The target was peptidyl-tRNA hydrolase from the Asgard group: MDLEEIITLELKQVLILRKDLKMSKGKAAAQASHAAVSAAIKMMRQNPALFNKWWNGGQMKVVLAVESETQLEEIESRIRRSGVFVAKINDAGRTQLPPGTTTALGIGPHNQLEIEKITSTLKLY

The starting nanobody, numbered sequentially along its chain, was: QVQLQESGGGLVQAGSSLRLACAATGSVYIINAMGWYRQAPGKQRGMVAIIASSGRTSYADSVKGRFTISRDNAKNTVYLQMNSLKPEDTATYYCHAYSQRYASGKLVKNHYWGQGTQVTVSS

This is the structural model for those sequences.
Amino acid sequence: MDLEEIITLELKQVLILRKDLKMSKGKAAAQASHAAVSAAIKMMRQNPALFNKWWNGGQMKVVLAVESETQLEEIESRIRRSGVFVAKINDAGRTQLPPGTTTALGIGPHNQLEIEKITSTLKLY
Amino acid sequence: QVQLQESGGGLVQAGSSLRLACAATGSVYIINAMGWYRQAPGKQRGMVAIIASSGRTSYADSVKGRFTISRDNAKNTVYLQMNSLKPEDTATYYCHAYSQRYASGKLVKNHYWGQGTQVTVSS
Repeated sequence: MDLEEIITLELKQVLILRKDLKMSKGKAAAQASHAAVSAAIKMMRQNPALFNKWWNGGQMKVVLAVESETQLEEIESRIRRSGVFVAKINDAGRTQLPPGTTTALGIGPHNQLEIEKITSTLKLY
Repeated sequence: QVQLQESGGGLVQAGSSLRLACAATGSVYIINAMGWYRQAPGKQRGMVAIIASSGRTSYADSVKGRFTISRDNAKNTVYLQMNSLKPEDTATYYCHAYSQRYASGKLVKNHYWGQGTQVTVSS
């Protein structure tokens, strides 16, 4: 297997958090966790073969940042148009954030390069 | 940009072991895979082992079962454990890093190389 083939086969889950909300470390971790679990459960039901490959392959994740709700919505829209499920995480209203505030997205697991066509401009959280 | 620094080469007897290390510095977050290539005098540089960011590995047939690539993500370092060394393994070993990213709608591929470390296996 050559270099490009090994990278082409890689699967990952992408978690996107709102950096502009300035969530505490604990709040951000909780929101990322919710996004990861919600997306994983959906994929386990809809595409168990892909889920199991990712699960048994080390459950690779990356956490990325957006700087506004508009940027988050643009990324969400592009991912959904590519046919990939997106878990949208809203704040439960138990914090200082307005009720219904979108805090995070959970994407995949899915093919790494296909997601990167959309997410490669985002920085790590 | 990514810089690679190899260490661990040397002169050993056949049947011995060596461990190579390659530390990556700079924009390490762009690296999708790292690996080792080798070149003996008069021969072309050839793949020895590669490891993707996922942990997935691939080996040249000539080293399977004897060499193991691994990585320490906290140190951005990959290792090549070379066991049961043979005179045929004598070469300059180069660390390699590969990145593949979208920039302005185009897929951009970049290769980074270390300076090389000599491994010599005597009979």

All structures were predicted, and every verdict on binding was computed from them rather than measured.

The first trial put lysine in place of Ser58, a residue of the binder's CDR2 that hydrogen-bonded to the backbone of target Met1. The change was expected to reduce affinity and was dropped. The variant could not be placed reliably on the target, so its contacts were unknown. A long, charged side chain may have been hard to fit where serine had approached the backbone closely.

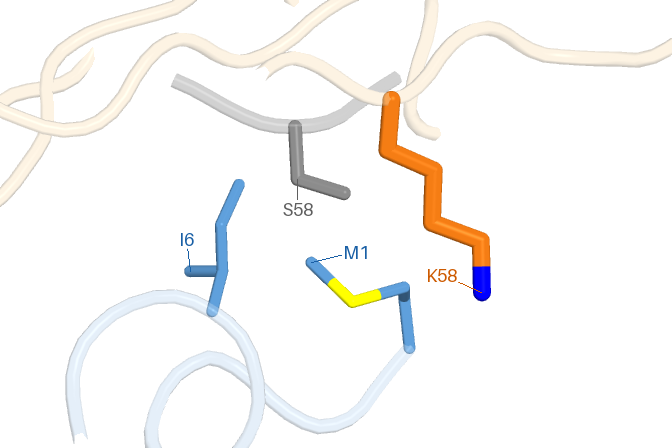
Lysine (orange) in place of Ser58 (gray), with target residues Met1 and Ile6 (blue). Here and below, any dashes link polar atoms that lie close in one sampled model; the text follows the consensus of the predictions, so the two can differ.

Lysine was next tried in place of Ser53, also in CDR2, which hydrogen-bonded to target Glu10 through both backbone and side chain. Predicted affinity stayed about the same, and serine remained. The lysine gave up the bonds to Glu10 and lay against target Met60, where its aliphatic stem possibly made up for the loss.

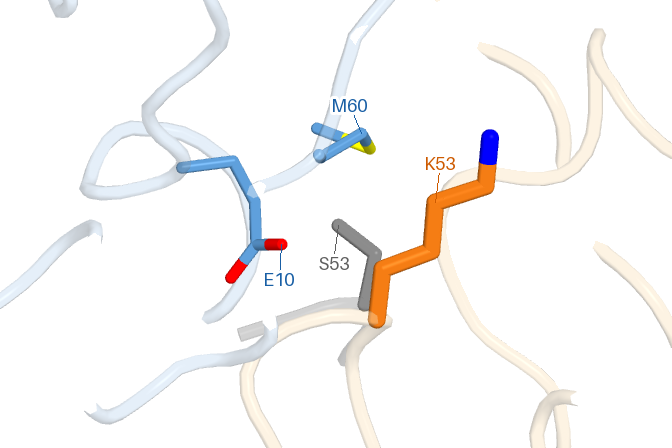
Lysine in place of Ser53, superposed, with target Glu10 and Met60.

The third trial placed tryptophan in place of Arg56, a CDR2 residue resting on Ile6 and Leu9 of the target's N-terminal helix. This was expected to leave affinity much as it was, so it was not kept. Tryptophan retained only Ile6, and binder Ala52 and Ser58 lost contacts, while Gln100 and Gly105 in CDR3 gained backbone hydrogen bonds to target Gln112 and Ser120. Gains in one loop apparently offset losses in the other.

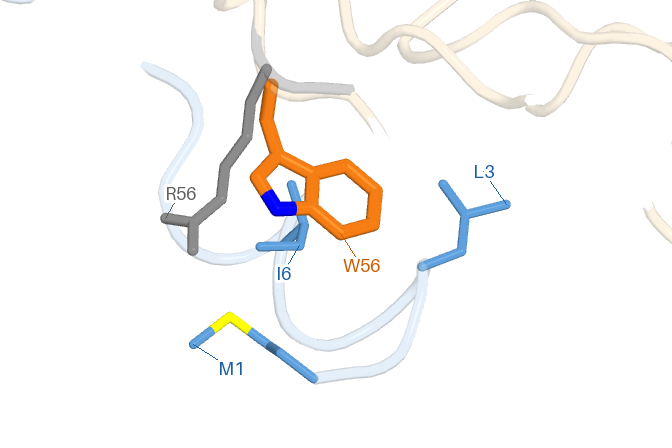
Tryptophan in place of Arg56, superposed, with target Met1, Leu3 and Ile6.

In CDR3, leucine was tested in place of Tyr98, which sat against target Leu3 and Ile7. A reduction in affinity was expected, and the working design kept its tyrosine. No dependable model of the complex emerged. Since leucine is also hydrophobic, the reach and flat face of the aromatic ring may have mattered on this nonpolar stretch of helix.

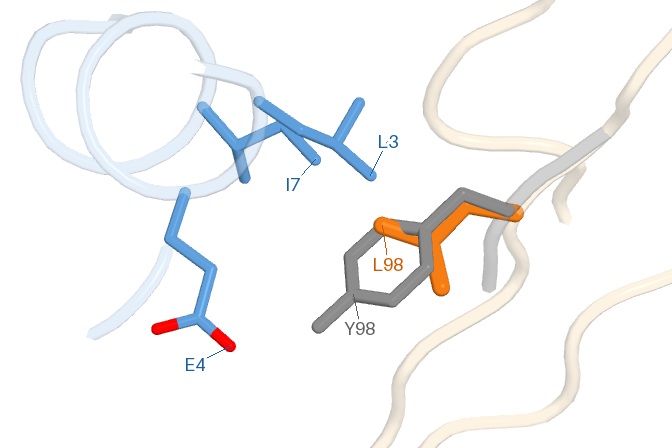
Leucine in place of Tyr98, superposed, with target Leu3, Glu4 and Ile7.

The fifth trial introduced arginine in place of Tyr29, the CDR1 residue in contact with target Leu124. It made little difference to expected affinity and was not adopted. Arginine also leaned on Leu124, suggesting that its methylene groups could stand in for the ring.

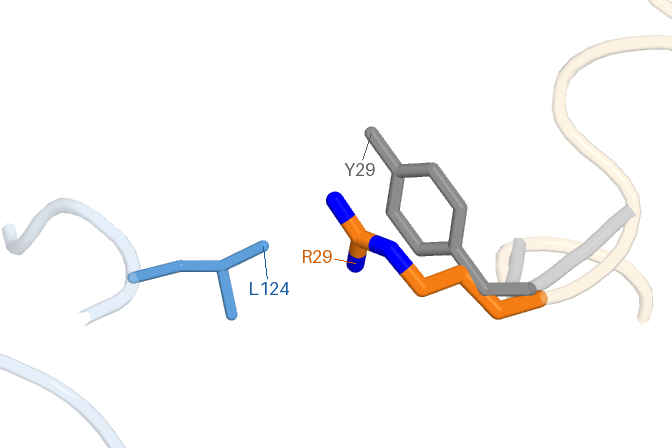
Arginine in place of Tyr29, superposed, with target Leu124.

Glycine in place of Ser54 altered a CDR2 residue that lay against target Glu10 and bonded to it through backbone and hydroxyl. Affinity was expected to hold steady, and the working design was unchanged. Only the backbone hydrogen bond survived, which implied that the hydroxyl was dispensable in this setting.

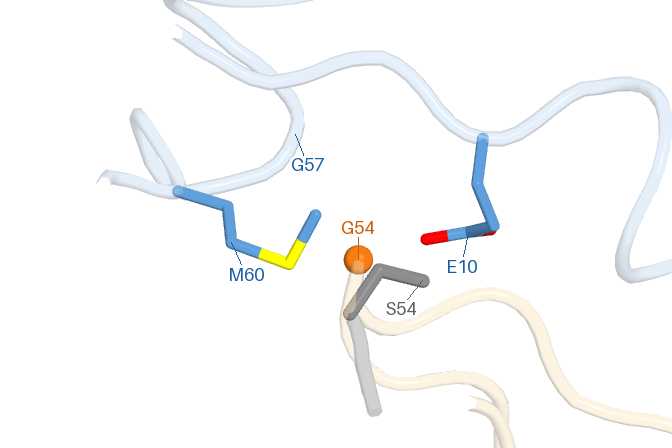
Glycine in place of Ser54, with target Glu10, Gly57 and Met60.

Next came serine in place of Asn32, a CDR1 residue touching target Ile7. The prediction was for similar affinity, so asparagine stayed. Serine still reached Ile7, although binder Ser53 lost a hydrogen bond to target Glu10. Either small polar residue seemed adequate at this position.

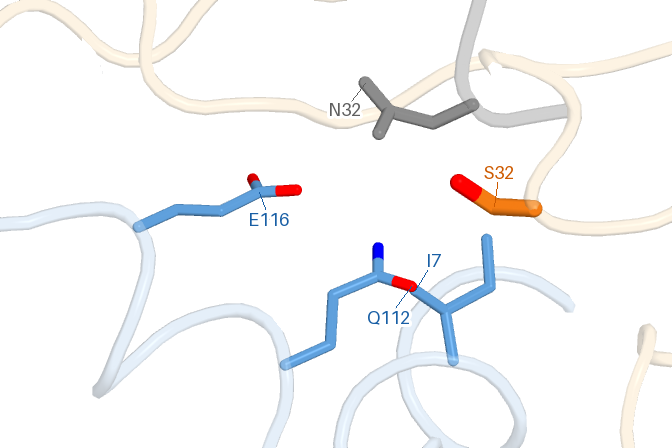
Serine in place of Asn32, with target Ile7, Gln112 and Glu116.

The eighth trial put methionine in place of Thr57, which only grazed target Ile6 from CDR2. Methionine was expected to reduce affinity and was discarded. The binder's placement became uncertain, which so slight an original contact did not explain. The β-branched threonine may have helped to hold the local backbone in shape.

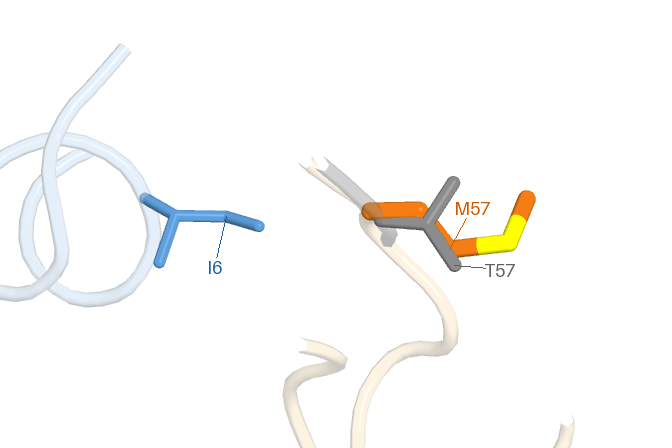
Methionine in place of Thr57, superposed, with target Ile6.

Leucine in place of Ala52 enlarged a CDR2 side chain that nestled against target Ile6 and Glu10. No appreciable shift in affinity was expected, and alanine was retained. Leucine merely brushed the target, binder Arg56 lost its hold on target Ile6 and Leu9, and binder Ser53 lost a bond to Glu10. Meanwhile, binder Ala33, Tyr98 and Leu107 gained contacts with target Leu3, Glu4 and Leu113, respectively. The added bulk appeared to redistribute the packing without improving it.

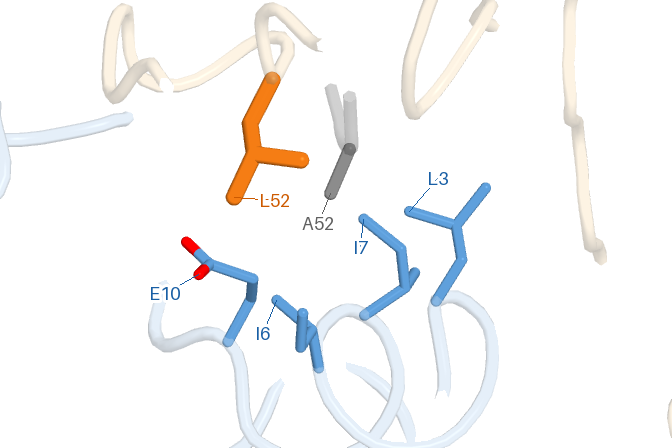
Leucine in place of Ala52, with target Leu3, Ile6, Ile7 and Glu10.

The tenth trial used arginine in place of Gln100, a CDR3 residue in marginal contact with Leu113 and Glu116 on another target helix. This change was expected to enhance affinity greatly, and the variant became the working design. Arginine formed a salt bridge with Glu116 and packed against target Ile7. Elsewhere, binder Arg56 gained hydrogen bonds to target Thr8 and the Glu5 backbone, and binder Asn73 to the backbone of target Asn56, while binder Ala52, Tyr98 and Tyr102 lost some packing. Length and charge together probably accounted for the gain, letting one side chain engage a nonpolar residue on one helix and a carboxylate on the other.

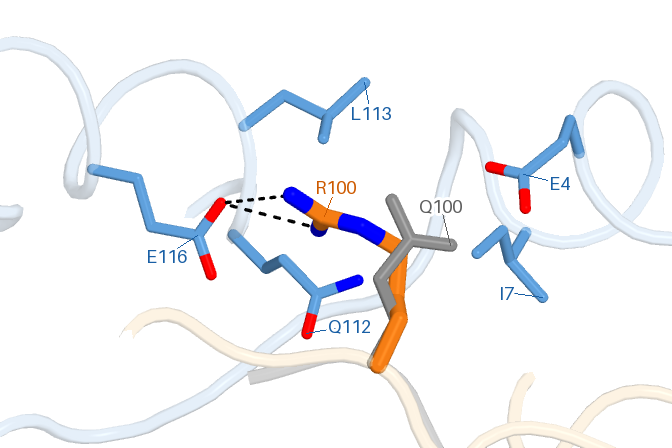
Arginine in place of Gln100, superposed, with target Glu4, Ile7, Gln112, Leu113 and Glu116.

On this background, alanine was tried in place of binder Ser58, which both touched target Met1 and hydrogen-bonded to its backbone. Expected affinity was essentially unaltered, and the change was not carried forward. Alanine kept the packing without the bond. Taken with the earlier lysine, this suggested that small size mattered more here than the hydroxyl.

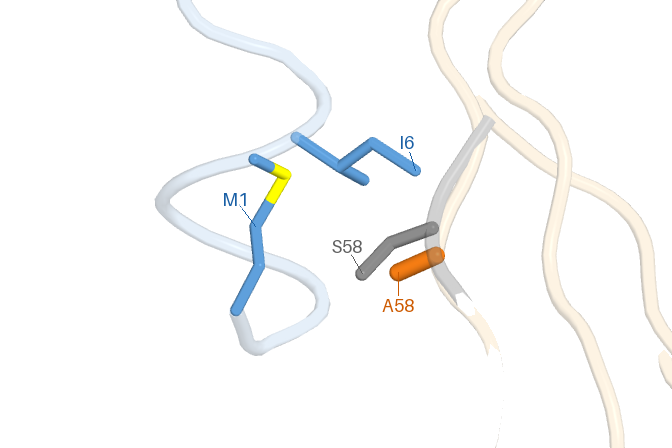
Alanine in place of Ser58, with target Met1 and Ile6.

The twelfth trial put tyrosine in place of Ser104, a CDR3 residue then joined to target Leu122 by a hydrogen bond between their backbones. It was expected to reduce affinity, so serine stayed. Tyrosine rested on target Lys123, and the backbone bond was gone. The large ring may have kept the loop from lying close along the target's C-terminal segment.

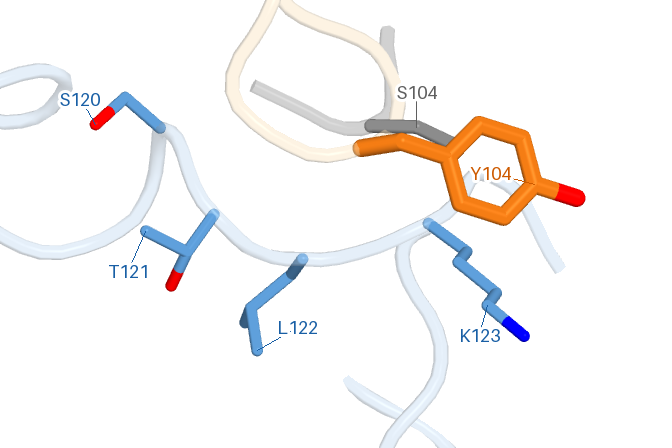
Tyrosine in place of Ser104, with target Ser120, Thr121, Leu122 and Lys123.

Glycine in place of Tyr102 removed a CDR3 side chain that lay across target Glu116 and Ser120. The change was expected to enhance affinity and joined Arg100 in the working design. Glycine made no persistent contact, but the binder shifted on the target. Binder Tyr29 regained target Leu124, Ser54 met target Gly57, and Arg56 formed a salt bridge with target Glu10. Hydrogen bonds from binder Ser53 to Glu10 and from binder Asn32 to target Gln112 were lost. Removing the ring, or loosening the backbone, plausibly allowed a better overall fit.

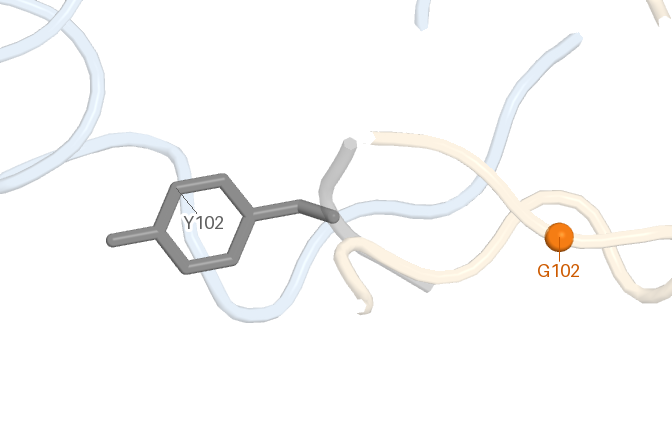
Glycine in place of Tyr102, superposed, with no target residue near enough to be drawn.

The fourteenth trial returned to arginine in place of binder Tyr29, which again lay on target Leu124. This time it was expected to enhance affinity, and it was carried forward. Arginine preserved that contact and the neighbouring binder Ile30 joined it on Leu124, while binder Ser54 parted from target Gly57. Because the same change had earlier been neutral, its benefit probably depended on the intervening CDR3 changes and the shifted pose. No new salt bridge appeared that would credit the charge.

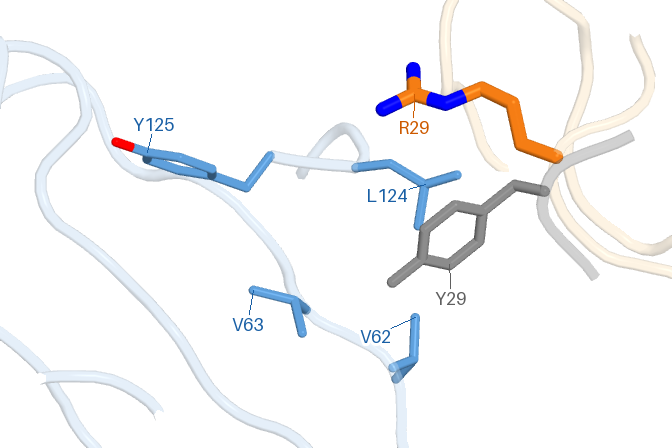
Arginine in place of Tyr29, with target Val62, Val63, Leu124 and Tyr125.

Valine was then tested in place of binder Ser104, which by now only skimmed target Lys123. It was expected to reduce affinity sharply and was rejected. The complex could not be modelled with confidence, and serine's faint contact did not explain so large a loss. As tyrosine had also fared poorly, the loop may have needed a small, polar residue here to keep its shape.

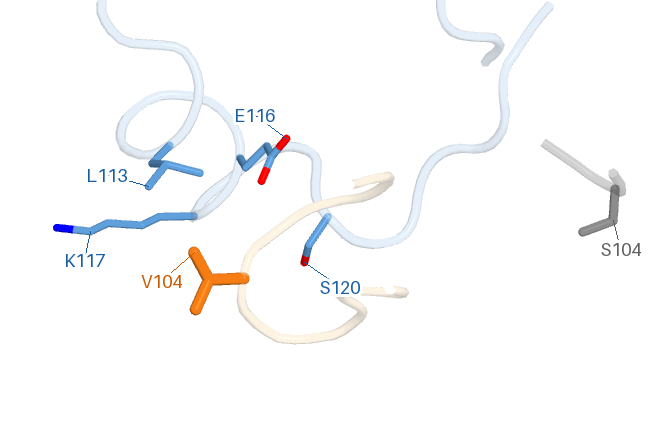
Valine in place of Ser104, superposed, with target Leu113, Glu116, Lys117 and Ser120.

The best design overall carried arginine in place of Tyr29, arginine in place of Gln100 and glycine in place of Tyr102. Its interface was predicted with confidence, and together the changes were expected to enhance affinity greatly over the starting nanobody.

Its sequence was: QVQLQESGGGLVQAGSSLRLACAATGSVRIINAMGWYRQAPGKQRGMVAIIASSGRTSYADSVKGRFTISRDNAKNTVYLQMNSLKPEDTATYYCHAYSRRGASGKLVKNHYWGQGTQVTVSS

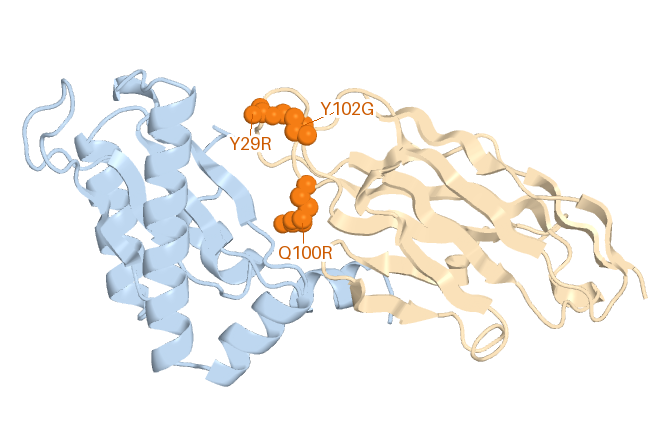
The whole final complex, with the target in pale blue, the binder in pale orange and the side chains that differ from the start as orange spheres.

The predictions favored a binder that engaged three parts of this target. Along the N-terminal helix, the nonpolar Leu3, Ile6 and Ile7 were covered by the binder's Ile50 and aromatic Tyr98, while target Glu10, just beyond, took hydrogen bonds from Ser54 and a salt bridge from Arg56. At target Glu116, the preference was for a long, positive side chain at binder position 100, where arginine gave the largest expected gain in affinity, with binder Leu107 packing alongside. At the C-terminal segment, target Leu124 was surrounded by binder Arg29, Ile30 and Arg101 and paired with the backbone of Gly105.

The predictions also favored small residues at several binder positions: glycine at 102, serine at 104, and serine or alanine at 58. Arginine at 29 helped only once CDR3 had been altered, and the changes tried at 32, 52, 53, 54 and 56 were tolerated in the starting design without benefit. The changes to avoid, by the same predictions, were lysine at 58, methionine at 57, leucine in place of Tyr98, and larger, more hydrophobic residues at 104.